This site on a PASTA domain-containing protein from an unclassified Pseudonocardia posed a mixed chemical problem. A helical stretch presented carboxylates, amides and hydroxyls close to nonpolar side chains, so a binder had to cover greasy surface while compensating the polar groups it took out of water. The binder was a 120-residue nanobody. All structures, and all judgments of whether binding rose, fell or held, were computed rather than measured.

Target sequence: MAEPTPIAAAPVATSWTMPNLVGTGLQDAQDAIQTLTSYGIAITKSHDATGAGRRQILDRDWKVCDQNVSPGATITSGTLIDFGAAKLSESC

Starting nanobody: EVQLAESGGGLVEPGGSLRLSCAASGRNFILGAAGWGRQAPGKQRELVATITRSGAAFYVDSVKGRFTISRDNAKNTVYLQMNSLKPEDTAVYYCNAIWYDADGNKHFSWGQGTQVTVSS

Here is the predicted structure of the unmutated complex.
């Protein structure tokens, strides 16, 4: 008899606790949010923390300097997460 | 396709320890962020710990100081050392991970789970 239930049918949480991702690579930070929320938060945003207005096209080239959601705060699928980022060689 | 295989679950007395392993296997992939979730009967699956590719770790409050997540990138394996186990830690433990294929595409997978039972 064929199993009708999708593999991801098990209940998952709808809220999570924001980690402290300051100091991590930007790609790692986005990946952590996606993993932690089981893609309940699939997209994070970023901006240039130095004020130079550069776009973070390749997340591997950037690191997190700040985050708009404080560590320990509750996040949900509707939460906008925005990382301030700088290039790996730059100071925050 | 990357497969995540959990092992190390079992029956243990309160105060005991277990070490879970999650081995990622496949062809031409890079393992990204990974973590452990757990689901007790009648409850939602909850995240327990997450580790970034560079090794930064995050834990939920109920396991801080008792559980340690780590990884060995050469072996594509993620570990959860569970100490001072309590009956409320009883659950099926699932690993999850982001992985990147040879073309650079991003994927997310769960393992099939390993049972941890803490009882007298």
């Amino acid at each position: 008899m064929a199993e009708p239930t999708p593999i991801a049918a098990a209940p998952v949480a709808t809220s999570w606790t924001m980690p402290n991702l300051v100091g991590t690579g930007l790609q790692d930070a986005q990946d952590a949010i996606q993993t932690l929320t089981s893609y309940g938060i699939a997209i994070t945003k970023s901006h240039d923390a130095t004020g130079a207005g550069r776009r973070q096209i390749l997340d591997r080239d950037w690191k997190v300097c700040d985050q708009n959601v404080s560590p320990g705060a509750t996040i949900t699928s509707g939460t906008l997460i925005d990382f301030g980022a700088a290039k790996l060689s730059e100071s925050c | 396709e990357v497969q995540l295989a959990e092992s190390g679950g079992g029956l243990v007395e309160p105060g005991g320890s277990l070490r879970l392993s999650c081995a990622a296997s496949g062809r031409n992939f890079i393992l990204g962020a990974a973590g452990w979730g757990r689901q007790a009967p009648g409850k939602q699956r909850e995240l327990v710990a997450t580790i970034t590719r560079s090794g930064a770790a995050f834990y939920v409050d109920s396991v801080k100081g008792r559980f340690t997540i780590s990884r060995d990138n050469a072996k594509n394996t993620v570990y959860l050392q569970m100490n001072s186990l309590k009956p409320e830690d009883t659950a099926v433990y699932y690993c999850n991970a982001i992985w990147y294929d040879a073309d650079g595409n991003k994927h997310f997978s769960w393992g099939q789970g390993t049972q941890v039972t803490v009882s007298s």

In the starting model, CDR3 used Y100 and K106 for polar contacts around target D31, packed I98 against that aspartate, and laid F108 across target T35, S38 and Y39. Binder N96 hydrogen-bonded to the backbone of target T35. CDR1 also met target D31, while CDR2 reached target D28 and P19. From the framework, Q44 and R45 met target V12 and P11, L47 rested on target L36, and W110 on target S38.

## Trial 1: Along CDR3

I98→L, A102→S and H107→G were made together. Of these binder residues, only I98 had a steady contact, against target D31. The result was predicted to be a far poorer binder than the starting design, which remained the current lead. No reliable pose emerged. Glycine may have loosened the loop, but the three effects could not be separated.

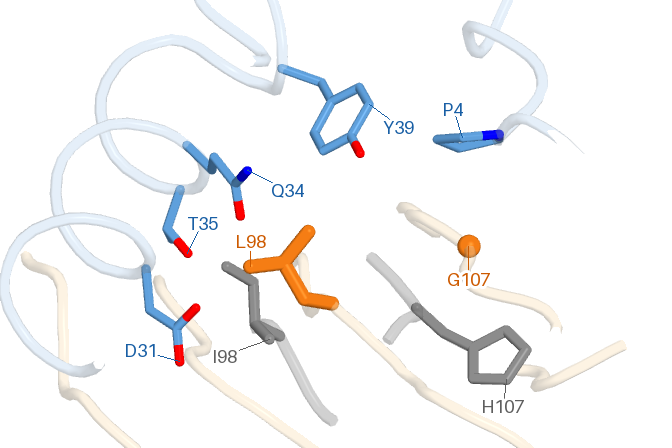
I98→L and H107→G near target D31, Q34, T35 and Y39, with old side chains gray, new ones orange and target residues blue. Dashes in these pictures mark polar contacts in a single prediction; the text goes by what most predictions agree on, which may be fewer bonds.

## Trial 2: Hydroxyl, charge and ring

S54→T, K106→E and F108→M altered, respectively, a hydrogen-bond partner of target D28, a lysine bonded to target D31 and Q34, and the ring over target T35, S38 and Y39. This variant was predicted to bind far less tightly and could not be placed with confidence. Putting a carboxylate opposite target D31 was one plausible cause.

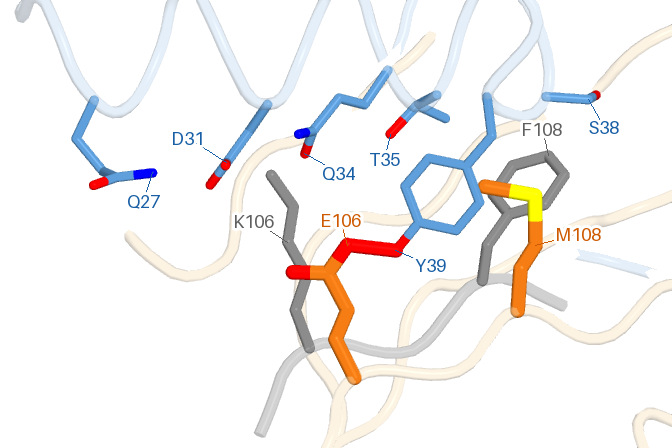
F108→M and K106→E with target D31, Q34, T35, S38 and Y39.

## Trial 3: Aliphatic side chains

T52→V, Y100→I and F108→L came next. T52 had rested on target D28, Y100 had hydrogen-bonded to target Q27 and D31, and F108 had covered its patch. With these substitutions, the modelled interaction was undermined. V52 met target D28 and A32, but I100 had no steady partner and L108 no longer reached target T35. Binder Q44 also lost target V12, and K106 its bond to target Q34. Removing both rings probably cost more than the valine could repay.

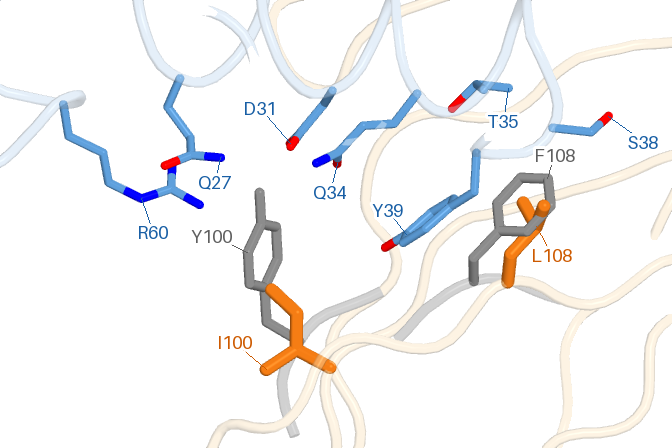
F108→L and Y100→I with target Q27, D31, T35, S38 and Y39.

## Trial 4: Facing the helix

The binder received G35→Q, N96→Y and K106→L. G35 had grazed target T35, N96 had bonded to that residue's backbone, and K106 had engaged target D31 and Q34. The prediction was a far poorer binder, with no dependable pose. Crowding near target T35 or loss of the lysine's salt bridge could each have been responsible.

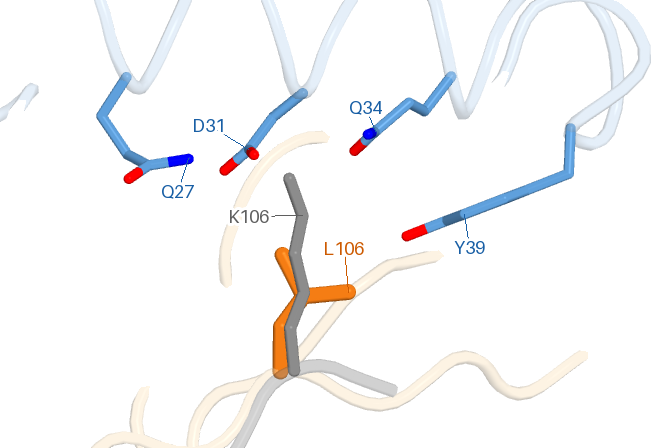
K106→L laid onto the earlier design's pose, near target Q27, D31, Q34 and Y39.

## Trial 5: Position 98

I98→L, now alone, moved the branch point of a side chain lying against target D31. The variant was expected to bind about as tightly as the current lead and was not kept. L98 touched target D31 and Y39, while binder Y100 lost its hydrogen bond to target Q27. The loss in trial 1 therefore probably involved A102→S or H107→G.

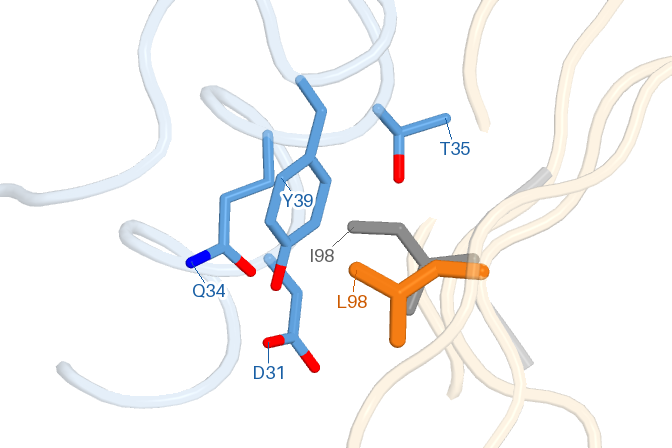
I98→L among target D31, Q34, T35 and Y39.

## Trial 6: Position 52

T52→W put an indole in place of the CDR2 threonine resting on target D28. Owing to this substitution, the computed interaction was severely undermined. No convincing complex formed, perhaps because so large a ring had no room beside the helix.

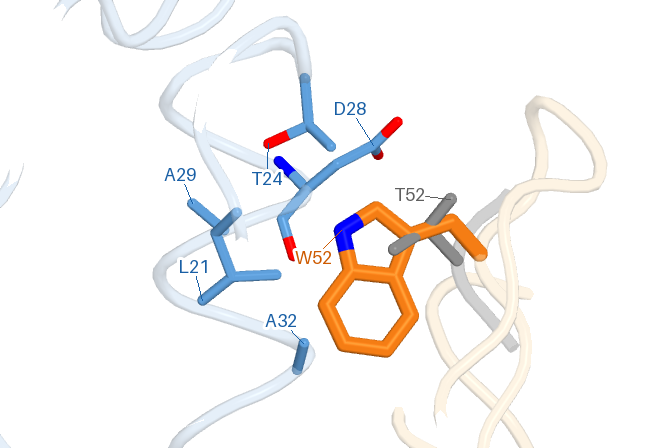
T52→W laid onto the earlier design's pose, near target L21, T24, D28 and A32.

## Trial 7: Position 108

F108→T exchanged the ring spanning target T35, S38 and Y39 for a small polar side chain. This made a far poorer predicted binder, whose placement was uncertain. Threonine presumably could not cover the surface that the broad phenyl ring had buried.

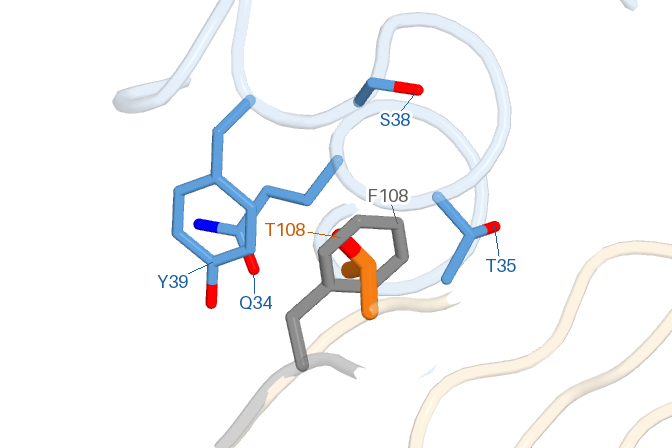
F108→T facing target Q34, T35, S38 and Y39.

## Trial 8: Position 33

A33→I enlarged the CDR1 residue whose methyl group lay against target D31. The variant was predicted to bind far less tightly than the current lead, and it found no settled pose. The backbones probably approached too closely here to admit a bulky, branched side chain.

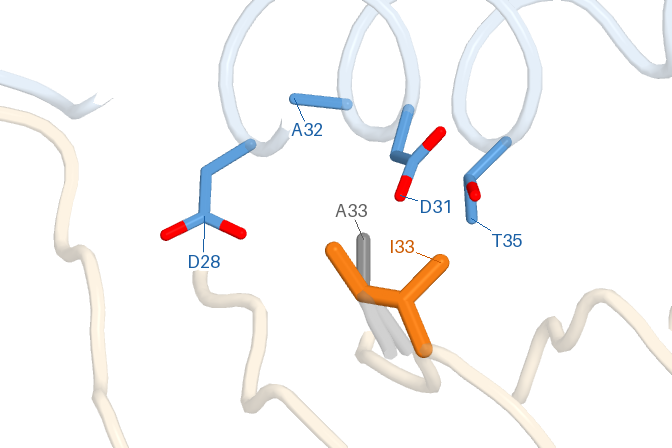
A33→I beside target D28, D31, A32 and T35.

## Trial 9: Position 106

K106→N replaced the lysine that formed a salt bridge with target D31 and a hydrogen bond with target Q34. With this substitution alone, the modelled interaction was badly weakened, leaving no trustworthy pose. Asparagine is shorter and neutral, so the position seemed to need reach, positive charge or both.

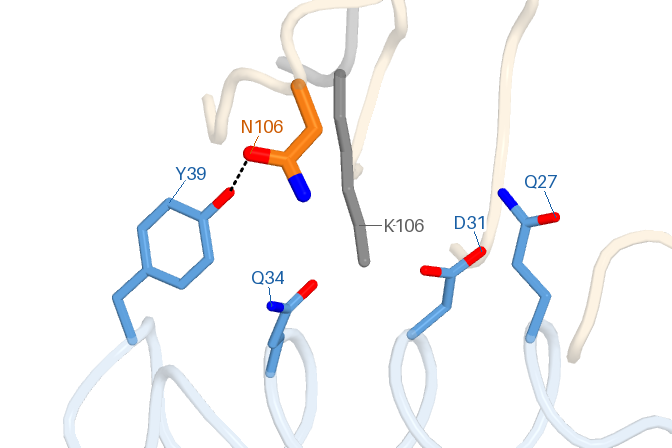
K106→N near target Q27, D31, Q34 and Y39.

## Trial 10: Across the CDRs

G35→F, T50→S and F108→Y were combined. Binder G35 had only brushed target T35, and T50 target A32 and L36, whereas F108 lay firmly on its patch. The model indicated a far poorer binder and gave no reliable placement. A ring in place of glycine may have clashed, though neither the serine nor the tyrosine could be cleared of blame.

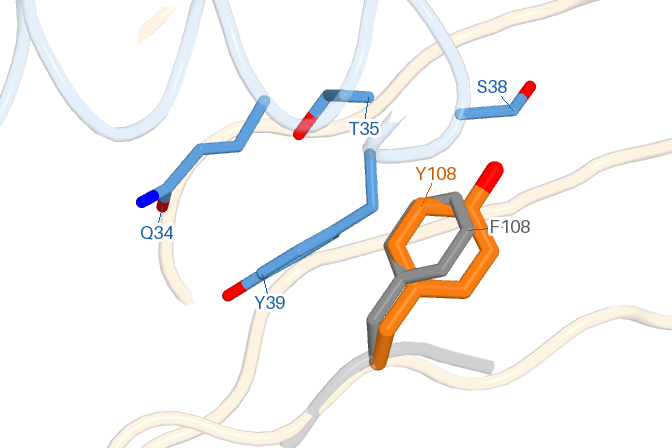
F108→Y laid onto the earlier design's pose, facing target Q34, T35, S38 and Y39.

## Trial 11: Position 33 again

A33→S added a hydroxyl to the small side chain against target D31. This variant was predicted to bind more tightly and became the current lead. S33 kept the packing and gained a hydrogen bond to target T35. Unlike isoleucine, serine apparently fitted the narrow space while offering a partner to a nearby polar group.

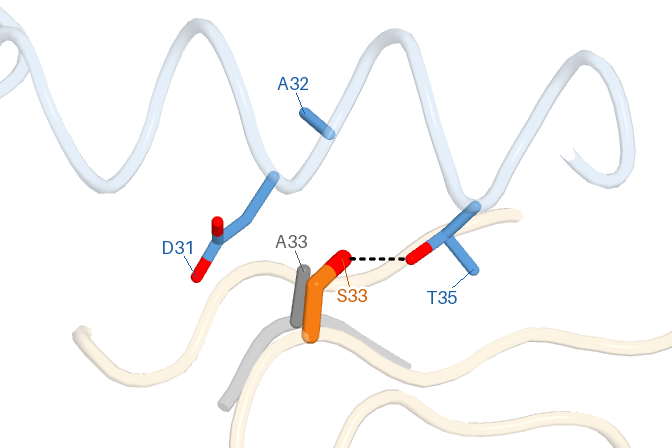
A33→S beside target D31, A32 and T35.

## Trial 12: Position 56

A56→L extended a CDR2 residue that had no steady target contact. As a result, the computed interaction was reinforced, and L56 joined S33 in the current lead. The leucine only skimmed target N20 and T24. Meanwhile binder T50 settled against target L36, and T52 and S54 lost their hold on target D28. A small shift of CDR2 toward nonpolar surface may have helped, but the contacts did not clearly explain the gain.

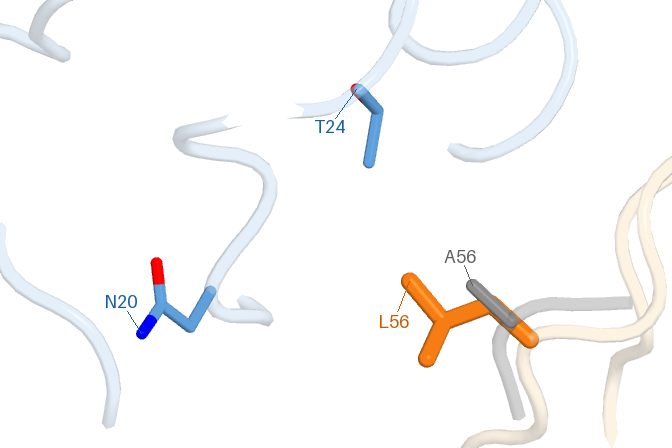
A56→L near target N20 and T24.

## Trial 13: Position 101

D101→L removed a negative charge from a CDR3 position with no lasting target contact. The predicted binding was on par with the current lead, which was retained. Leucine found no partner either, consistent with a position outside the interface.

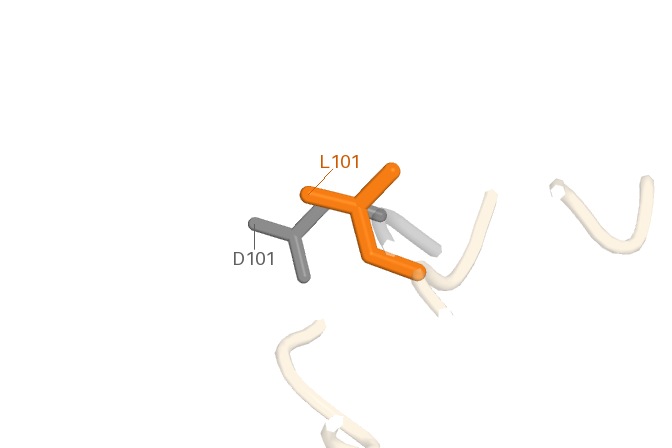
D101→L, with no target residue close enough to be drawn.

## Trial 14: Position 54

S54→N changed a serine that by now only grazed target D28. The variant was expected to bind about as tightly and was not carried forward. N54 made no steady contact, suggesting that little depended on this side chain in the current lead.

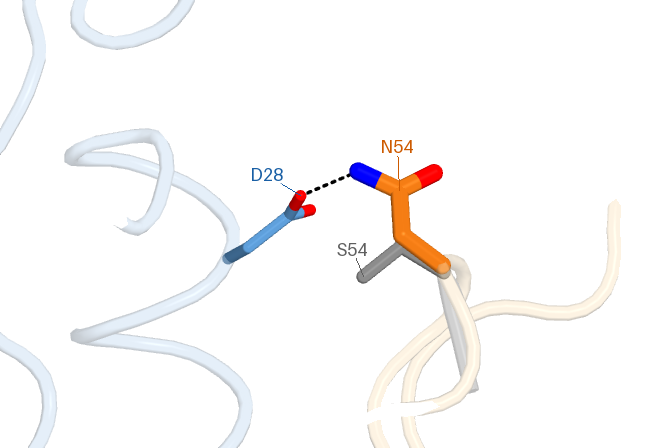
S54→N near target D28.

## Trial 15: Small hydroxyl side chains

A34→T, L56→T and K106→S were introduced together. Binder A34 had lightly touched target T35, and L56 target N20 and T24, while K106 paired with target D31 and hydrogen-bonded to target Q30 and Q34. These substitutions severely undermined the predicted interaction, and no clear pose remained. Given trial 9, losing the lysine was the likeliest cause, although the others may have contributed.

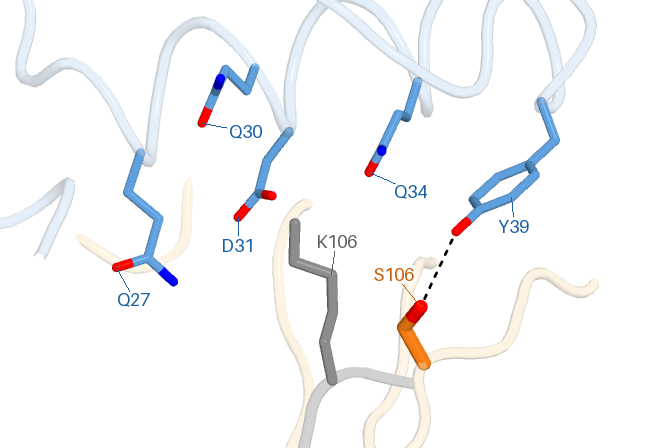
K106→S near target Q27, Q30, D31, Q34 and Y39.

## Trial 16: Position 58

F58→P replaced the CDR2 ring lying on target P19 and L21. The outcome was a far poorer predicted binder that could not be reliably positioned. Proline removes both the aromatic surface and a backbone amide hydrogen, so lost packing and local distortion were both plausible.

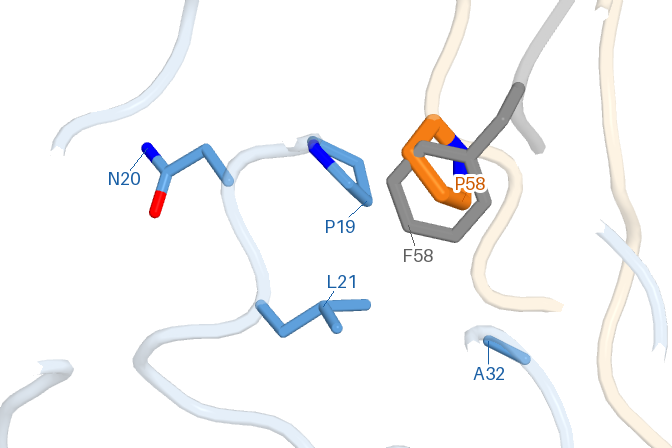
F58→P beside target P19, N20, L21 and A32.

## Trial 17: Along CDR2

T52→L, L56→S and F58→V were tried as a set. T52 had brushed target D28 and A32, L56 had skimmed target N20 and T24, and F58 had covered target P19 and L21. The variant was computed to bind far less tightly. L52 packed against target T24 and A32, but S56 had no steady partner, V58 reached only target P19, and binder T50 lost target L36. Thinner coverage of the target's leucines probably outweighed the new packing.

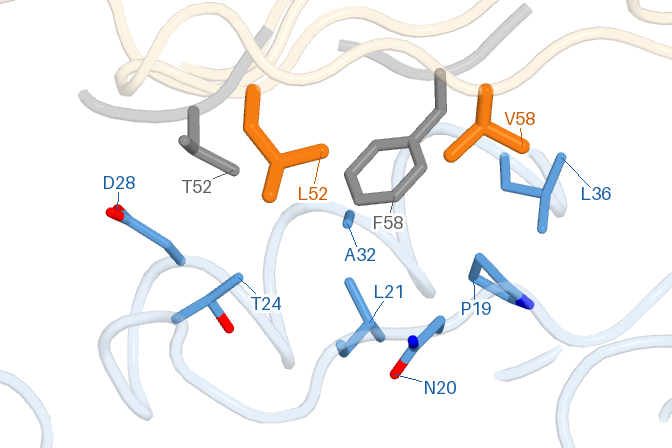
F58→V and T52→L with target P19, L21, T24, A32 and L36.

## Trial 18: CDR1 and CDR2

S33→A and L56→A restored the original alanines, alongside T52→I. S33 had packed against target D31 and bonded to target T35, while T52 and L56 made only glancing contacts. Together the substitutions weakened the modelled interaction. A33 touched target D31 and T35 without the hydrogen bond, A56 lacked a steady contact, and I52 met target T24, D28 and A32. Binder N96 regained its bond to the backbone of target T35, and Y100 lost its bond to target Q27. The isoleucine apparently could not make up for undoing the earlier gains.

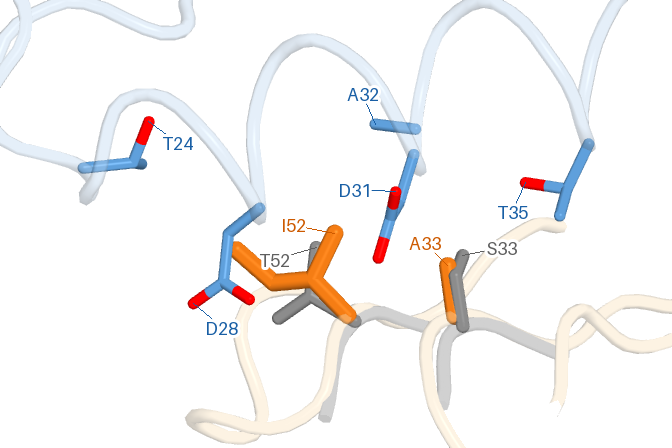
S33→A and T52→I with target T24, D28, D31, A32 and T35.

## Trial 19: CDR1 and CDR3

G32→S, A102→S and G104→R changed binder positions that had no steady target contact. The result was predicted to be a better binder, and all three substitutions were kept. S32 hydrogen-bonded to target D31, and binder Y100 gained packing on that aspartate while losing its bond to target Q27. S102 had no steady partner, and R104 lay near target R60, a pairing of like charges that offered no explanation for the gain. S32 was the most plausible contributor, but it was never tested alone.

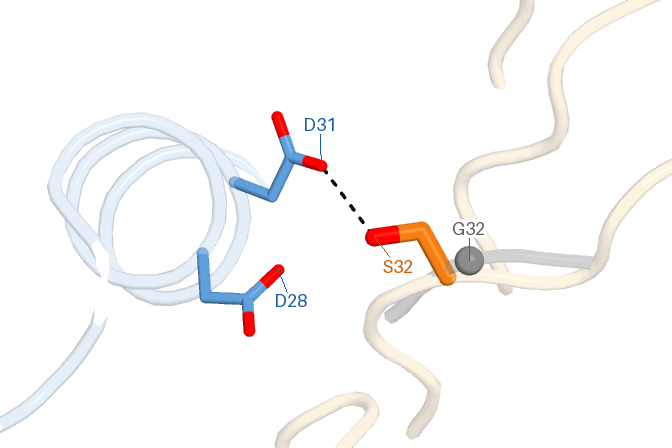
G32→S beside target D28 and D31.

## What this target wanted

The best design came from trial 19 and carried G32→S, A33→S, A56→L, A102→S and G104→R. It was predicted to bind far better than the starting nanobody, and its interface was modelled with confidence.

Final nanobody: EVQLAESGGGLVEPGGSLRLSCAASGRNFILSSAGWGRQAPGKQRELVATITRSGLAFYVDSVKGRFTISRDNAKNTVYLQMNSLKPEDTAVYYCNAIWYDSDRNKHFSWGQGTQVTVSS

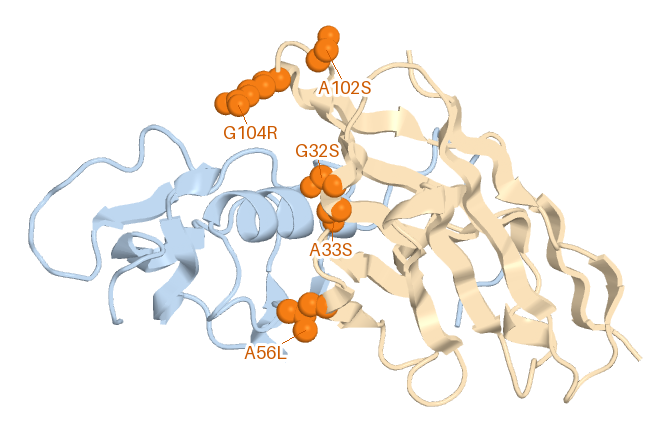
The whole final complex, with the target pale blue, the binder pale orange and side chains that differ from the start as orange spheres.

The predictions favored a polar center built around target D31 and T35. On the binder, that meant a long, positive lysine at 106, a tyrosine at 100 able both to pack and to hydrogen-bond, and small hydroxyl side chains at 32 and 33. Single substitutions supported K106 and S33, whereas the case for Y100 and S32 rested on contacts and combined changes. Position 98 accepted either isoleucine or leucine.

Around that center, the models favored broad nonpolar coverage, with binder F108 over target T35, S38 and Y39, and binder F58 over target P19 and L21. Binder L47 and T50 covered target L36, W110 met target S38, and leucine at 56 helped despite its light contact. The substitutions tried alone at 54 and 101 made little predicted difference.

The predictions argued against shortening K106 or removing its positive charge, giving up the rings at 58 and 108, and forcing in bulk such as isoleucine at 33 or tryptophan at 52. Glycine at 107 was also suspect, since both substitutions that accompanied it were tolerated in other variants. Where the binder lay closest to the helix, the favored side chain was small and able to hydrogen-bond.